The site on this target, a putative Se/S carrier protein-like domain-containing protein, poses a mixed chemical problem. A helix rich in lysine and arginine turns into a strand bearing methionine, beside a second strand and a loop of small residues. A binder must accommodate positive charge, nonpolar surface and polar backbone groups close together. All structures and outcomes here are computed, and none comes from a measurement.

Target sequence: MKYLATFYTHFDATKYHKYIRKKGAMASLKPMPRKLSSSCGSCVVFTMAGELPLEELLTADVERLYQVDGDDYLLLGENE

Starting nanobody: QVQLQESGGGLVQPGGSLRLSCAASGSSVRLADVGWYRQAPGKQRELVAAITDGGSPNYADSVKGRFTISRDNAKNTVYLQMNSLKPEDTAVYYCTAMAGGSLDPYWGQGTQVTVSS

Co-folded model of the target and the binder:
Amino acid sequence: MKYLATFYTHFDATKYHKYIRKKGAMASLKPMPRKLSSSCGSCVVFTMAGELPLEELLTADVERLYQVDGDDYLLLGENE
Amino acid sequence: QVQLQESGGGLVQPGGSLRLSCAASGSSVRLADVGWYRQAPGKQRELVAAITDGGSPNYADSVKGRFTISRDNAKNTVYLQMNSLKPEDTAVYYCTAMAGGSLDPYWGQGTQVTVSS
């Protein structure tokens, strides 16, 4: 399953990148795709081999969490 | 620059085994996160096994207990031992790895695995 997480700050993005890799995800820190907007210009795109509960993916540092399906993004959750 | 080259694919009967290898080359290469993806015809590419830097090996439920990912850092080589193979394991298998400092993974060209009677 492929995901995209957005963040309020670049620092939170780098923190999450390290976090999700320790959970076993193959993860990249990337510029925000043009179809989406967020509070900062960076996002984390990642893929999990196993499954994790949403609460472990959508941590407090995450602004929005999407499932990625090709060029489409499905919002899975957000923090406010 | 890092280049990844897969090998060890082929045709095998159900219940059989294969060992895939992925050799990394390039100047000053040090692999951090390593993984194996597969893609069956008409399906999306899926991550089946990964070892991330500082993490334990992680597997998709469909292969857990049958596949083992390992690495040999001295050889810059990643392995996937595939046991108890099933027809549904038929796919092109891609090696992926992050080299130190990189935020994006490198990809191999893929190697075909076919499990059929």

Numbering runs sequentially along each chain and follows no antibody scheme. At the start, binder Asp33 and Thr52 engage target Arg21, binder Leu47 and Ala50 rest on target Met26, and the binder's third recognition loop, CDR3, reaches target Ser28 and Lys30. Every edit is made to the binder, on the current lead.

## Round 1: Leu103Ile

Leu103Ile leaves predicted binding level with the starting design. The backbone of this CDR3 leucine hydrogen-bonds to target Ser28, which isoleucine only grazes. Binder Asp33 gains packing on target Arg21, perhaps compensating. The edit is not kept.

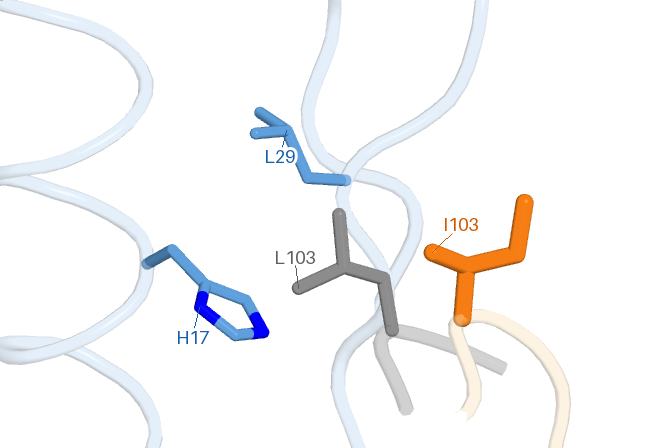
Leu103Ile near target His17 and Leu29, with the old side chain gray, the new one orange and target residues blue. The close-ups each come from a single predicted structure, whose polar contacts are dashed; some don't hold up in repeat predictions, and the text doesn't count them.

## Round 2: Ser56Gly

Ser56Gly makes the nanobody a stronger predicted binder, and the variant becomes the current lead. Neither residue at this CDR2 position touches the target steadily, and CDR3 loses its hydrogen bond to target Ser28 and its salt bridge to Lys30. The contacts do not explain the gain, though glycine may let the loop turn more comfortably.

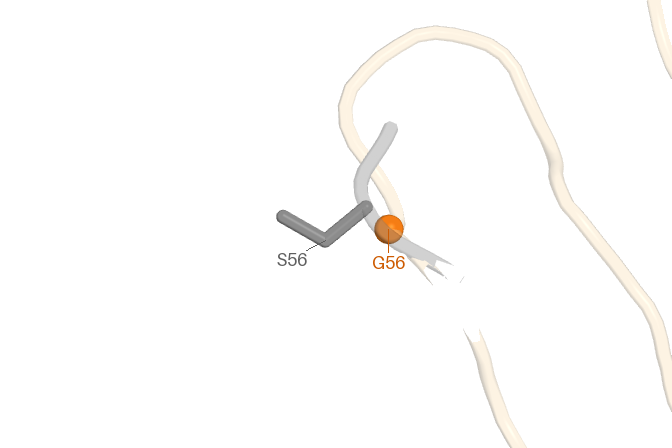
Ser56Gly, with no target residue near enough to draw.

## Round 3: Leu103Thr

Relative to the current lead, Leu103Thr does not appreciably alter the modelled association. Leucine now rests against target Leu29, while the smaller, polar threonine trades that packing for a backbone hydrogen bond to target Ser28. The exchange appears even, and leucine stays.

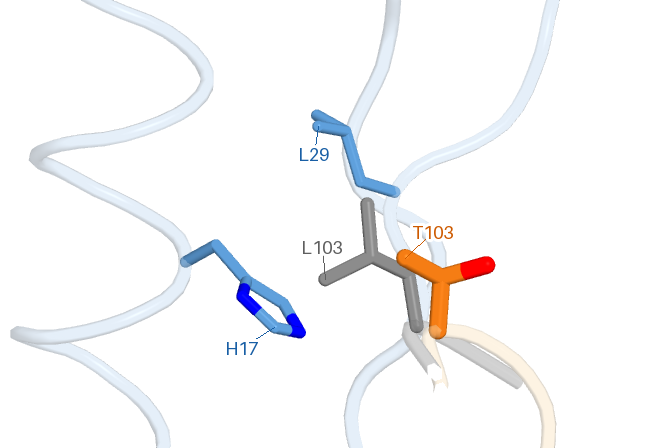
Leu103Thr beside target His17 and Leu29.

## Round 4: Gly35Arg

Once Gly35Arg is introduced, the nanobody becomes a far weaker predicted binder. This CDR1 glycine lightly brushes target Met26, and with arginine no reliable bound arrangement emerges. There is probably too little room here for a long, charged side chain. The edit is dropped.

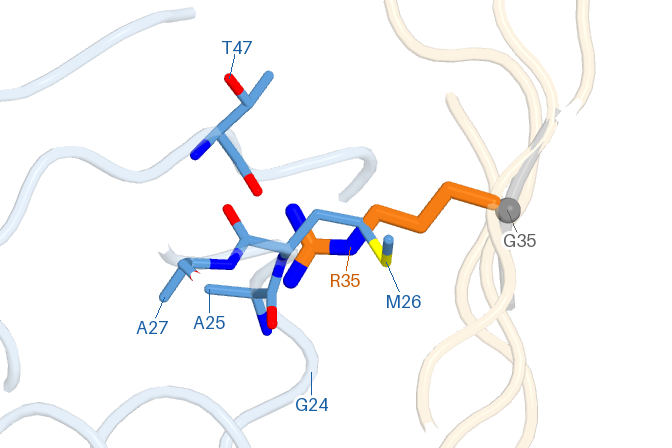
Gly35Arg laid onto the earlier pose, with target Gly24, Ala25, Met26, Ala27 and Thr47.

## Round 5: Pro105Phe

If Pro105Phe is introduced, binding is expected to weaken sharply. The CDR3 proline only skims target Met26 and Ser28, yet the variant cannot be placed with confidence. Proline may hold the loop in shape, or the aromatic ring may crowd the target strand. Proline stays.

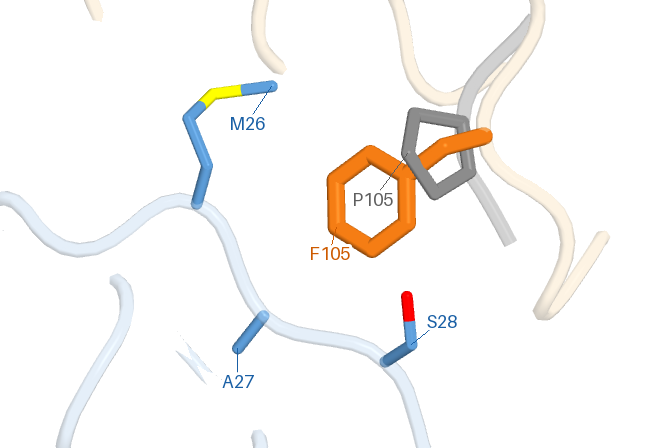
Pro105Phe overlaid on the earlier pose, near target Met26, Ala27 and Ser28.

## Round 6: Asp33Glu

The Asp33Glu variant is predicted to be far less able to bind. In CDR1, aspartate forms a salt bridge with target Arg21 and lies against Met26, whereas glutamate yields no dependable complex. The charge is unchanged, so the extra methylene probably puts the carboxylate out of position. The edit is rejected.

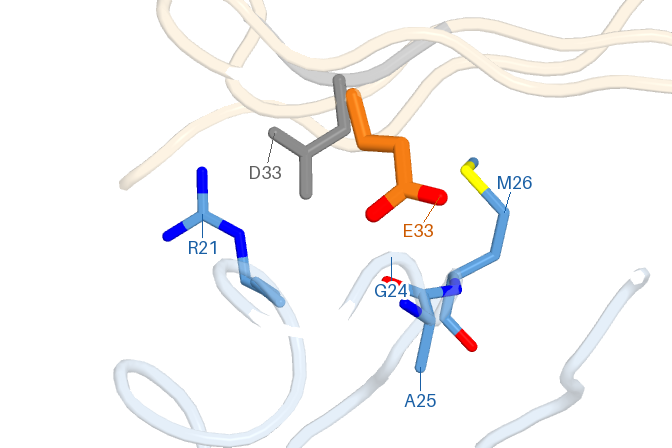
Asp33Glu laid onto the earlier pose, with target Arg21, Gly24, Ala25 and Met26.

## Round 7: Thr52Val

Thr52Val brings predicted binding down from the current lead. Valine is nearly the same shape as this CDR2 threonine and keeps the packing on target Arg21 and Gly24. It lacks the hydroxyl, however, and the hydrogen bond to the Arg21 backbone disappears. That is the likely cost, and threonine stays.

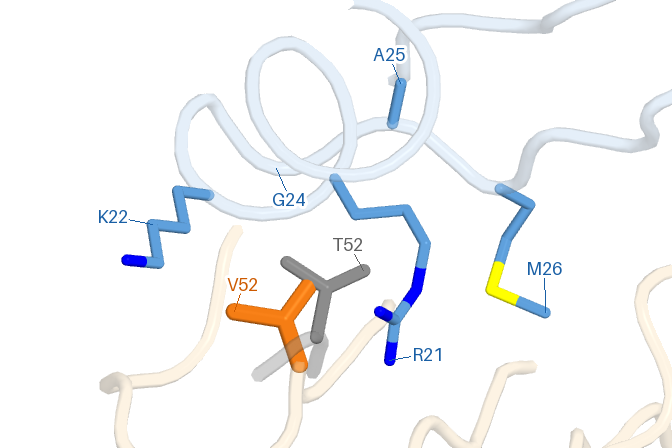
Thr52Val among target Arg21, Lys22, Gly24, Ala25 and Met26.

## Round 8: Gly54Leu

Gly54Leu gives a stronger predicted binder and is carried forward. This CDR2 glycine scarcely reaches target Lys22, while leucine lies across Lys18, Arg21 and Lys22. Their charged tips sit on long hydrocarbon stems, which plausibly suit a nonpolar partner.

Elsewhere, binder Asp53 gains a salt bridge to target Arg21, and binder Asn58 packs against target Gly24 and hydrogen-bonds to the Ala49 backbone. Binder Gln44, Leu103 and Asp104 lose contacts with target Asp69, Leu29 and Ser28, respectively.

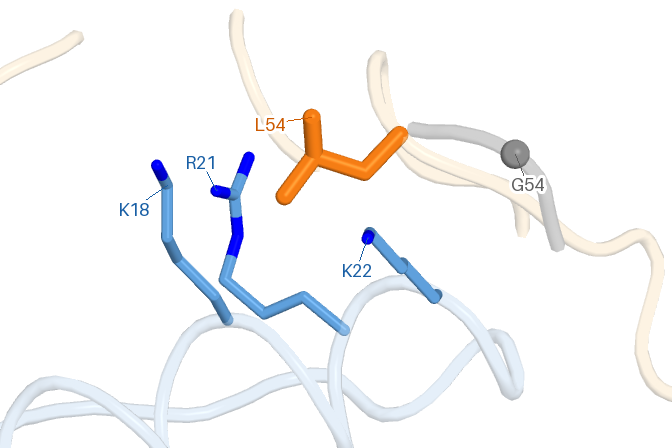
Gly54Leu beside target Lys18, Arg21 and Lys22.

## Round 9: Gly55Lys

Relative to the current lead, Gly55Lys greatly weakens the modelled association. Where the CDR2 glycine makes only glancing contact, lysine presses against target Lys22, Lys23 and Gly24. Binder Tyr37 gains a hydrogen bond to target Thr47, but binder Thr52 loses packing on target Arg21, and binder Asn58 loses its hydrogen bonds to the target backbone at Ala49 and Gly50. Charge repulsion or a strained turn may be responsible. Glycine stays.

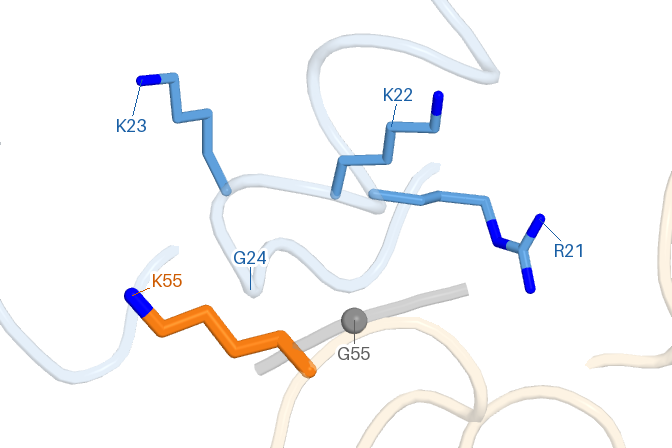
Gly55Lys beside target Arg21, Lys22, Lys23 and Gly24.

## Round 10: Leu103Thr

With Leu103Thr introduced on the newer lead, predicted binding is neither tighter nor weaker. Both residues hydrogen-bond to target Ser28 through their backbone, a contact that needs no particular side chain. The current lead is unchanged.

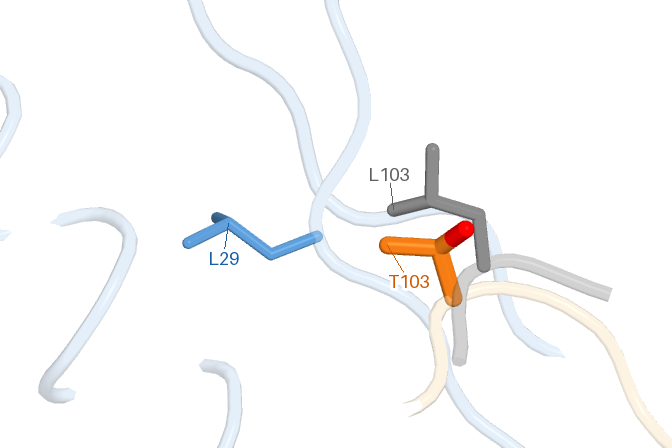
Leu103Thr near target Leu29.

## Round 11: Gly35Ile/Leu54Ala

If Gly35Ile/Leu54Ala is introduced, binding is expected to fall steeply, and no trustworthy pose remains. Isoleucine adds bulk where glycine grazes target Met26, while alanine removes most of the side chain that covers target Lys18, Arg21 and Lys22. Either could do harm, and this round cannot separate them. Both are discarded.

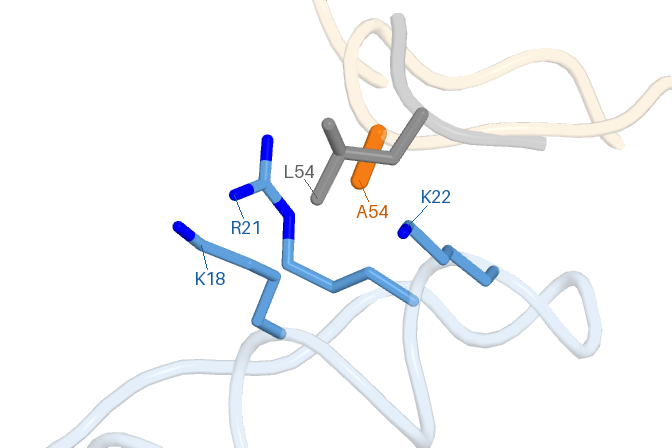
Leu54Ala with target Lys18, Arg21 and Lys22.

## Round 12: Met98Ala

The Met98Ala variant is predicted to be about as able to bind as the current lead. The CDR3 methionine brushes target Met26, Ala27 and Ser28. Alanine makes no lasting contact, while binder Ser102 picks up packing on target Leu29. Methionine seems to contribute little here, but with no gain from the edit it stays.

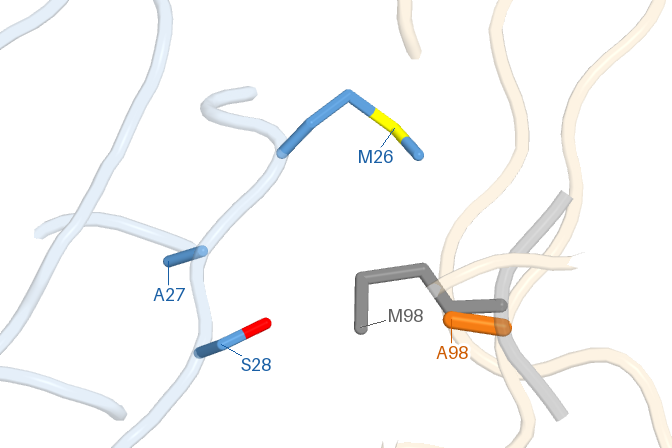
Met98Ala near target Met26, Ala27 and Ser28.

## Round 13: Pro57Ile/Leu103Thr

Pro57Ile/Leu103Thr sends predicted binding far above the current lead, and both edits are kept. The CDR2 proline has no steady contact, and isoleucine only grazes target Lys23 and Gly24. Binder position 103 keeps its backbone hydrogen bond to target Ser28. Binder Asn58, Ala60 and Met98 gain packing on target Met48, Ala49 and Met26, respectively, while binder Asp33 loses packing on target Arg21.

Leu103Thr alone is neutral on this same lead in round 10, which points to Pro57Ile, by itself or in concert with threonine. Replacing the rigid proline may let neighbouring residues settle closer to the target.

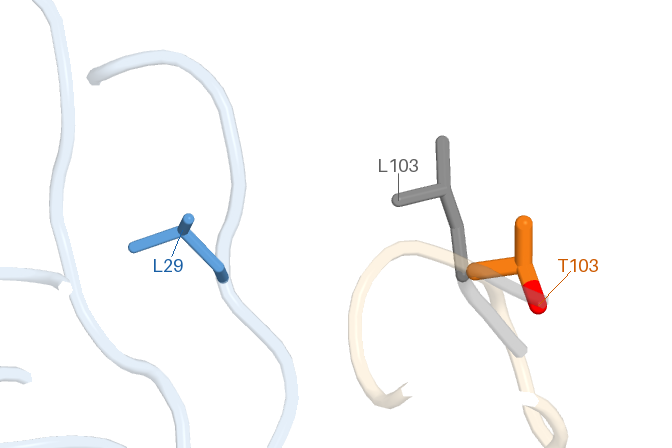
Leu103Thr, one of the paired edits, near target Leu29.

## Round 14: Asp104Glu

Relative to the current lead, Asp104Glu leaves the computed association essentially unaltered. Either acid forms the salt bridge from CDR3 to target Lys30, whose flexible side chain may absorb the extra length. Binder Met98 loses packing on target Met26 and Ala27, and binder Thr103 its hydrogen bond to target Ser28, at no evident cost. Aspartate stays.

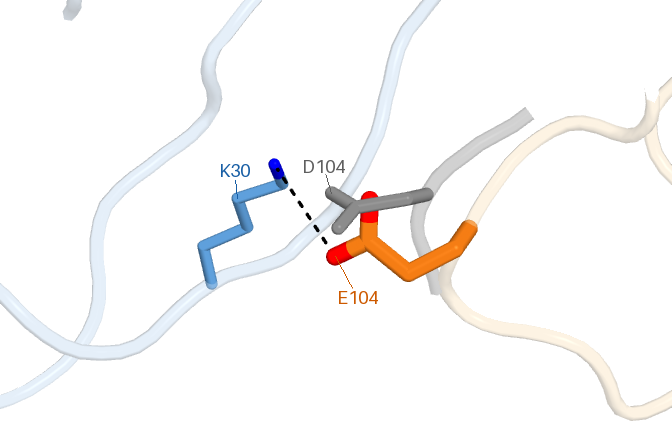
Asp104Glu beside target Lys30.

## Round 15: Thr52Trp

Once Thr52Trp is introduced, the nanobody becomes a much weaker predicted binder. Threonine fits against target Arg21 and Gly24 and hydrogen-bonds to the Arg21 backbone, whereas the variant finds no convincing placement. Tryptophan lacks the hydroxyl, as valine does, and is probably too large as well. The edit is dropped.

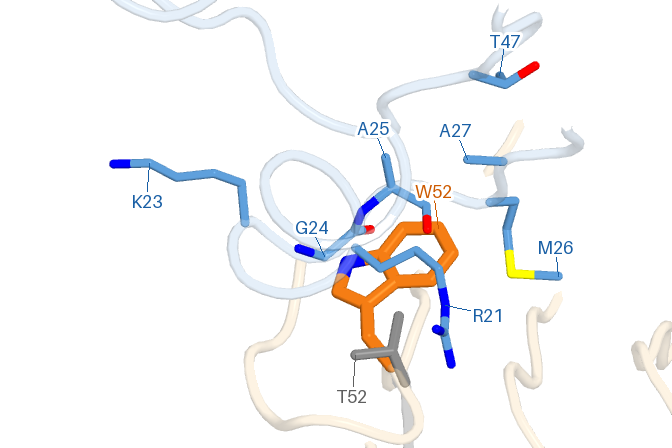
Thr52Trp overlaid on the earlier pose, among target residues including Arg21, Gly24, Met26 and Thr47.

## Round 16: Tyr59Val

If Tyr59Val is introduced, binding is expected to stay about the same. The CDR2 tyrosine shares a backbone-to-backbone hydrogen bond with target Gly50, while valine merely skims Ala49 and Gly50. Binder Asp61 also comes near the like-charged target Glu51. Both changes look unfavorable, so the contacts do not explain the even result. Tyrosine stays.

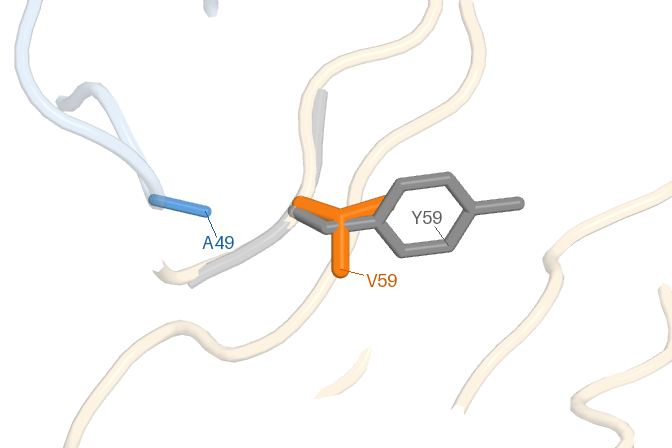
Tyr59Val near target Ala49.

## The resulting design

The best design is the lead from round 13, carrying Gly54Leu/Ser56Gly/Pro57Ile/Leu103Thr. It is predicted to bind far better than the start, and its interface is modelled with confidence.

Final sequence: QVQLQESGGGLVQPGGSLRLSCAASGSSVRLADVGWYRQAPGKQRELVAAITDLGGINYADSVKGRFTISRDNAKNTVYLQMNSLKPEDTAVYYCTAMAGGSTDPYWGQGTQVTVSS

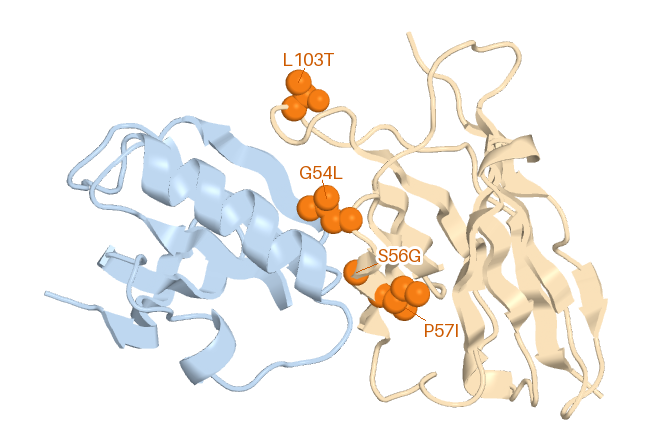
The whole complex, with the target pale blue, the binder pale orange and side chains that differ from the start as orange spheres.

## What this target wants from a binder

The predictions favor a close fit around target Arg21 and Met26. On the binder, that means a short acid at position 33 for the salt bridge, a small hydroxyl-bearing residue at 52 for the target backbone, and leucine at 54 across the stems of the basic helix. Glycine at 56 and isoleucine at 57, the latter tried only alongside Thr103, are also favored, probably through loop shape.

Binder Leu47, Ala50, Asn58 and Ala60 extend the interface over target Met26 and the stretch from Thr47 to Gly50, though no edit tests them. Binder positions 59, 98 and 103 tolerate the replacements tried, and either acid at 104 pairs with target Lys30.

The predictions argue against lengthening binder Asp33, removing the hydroxyl of Thr52, putting a large residue at Gly35, replacing Pro105 with phenylalanine, or placing lysine at position 55 beside the target's own lysines.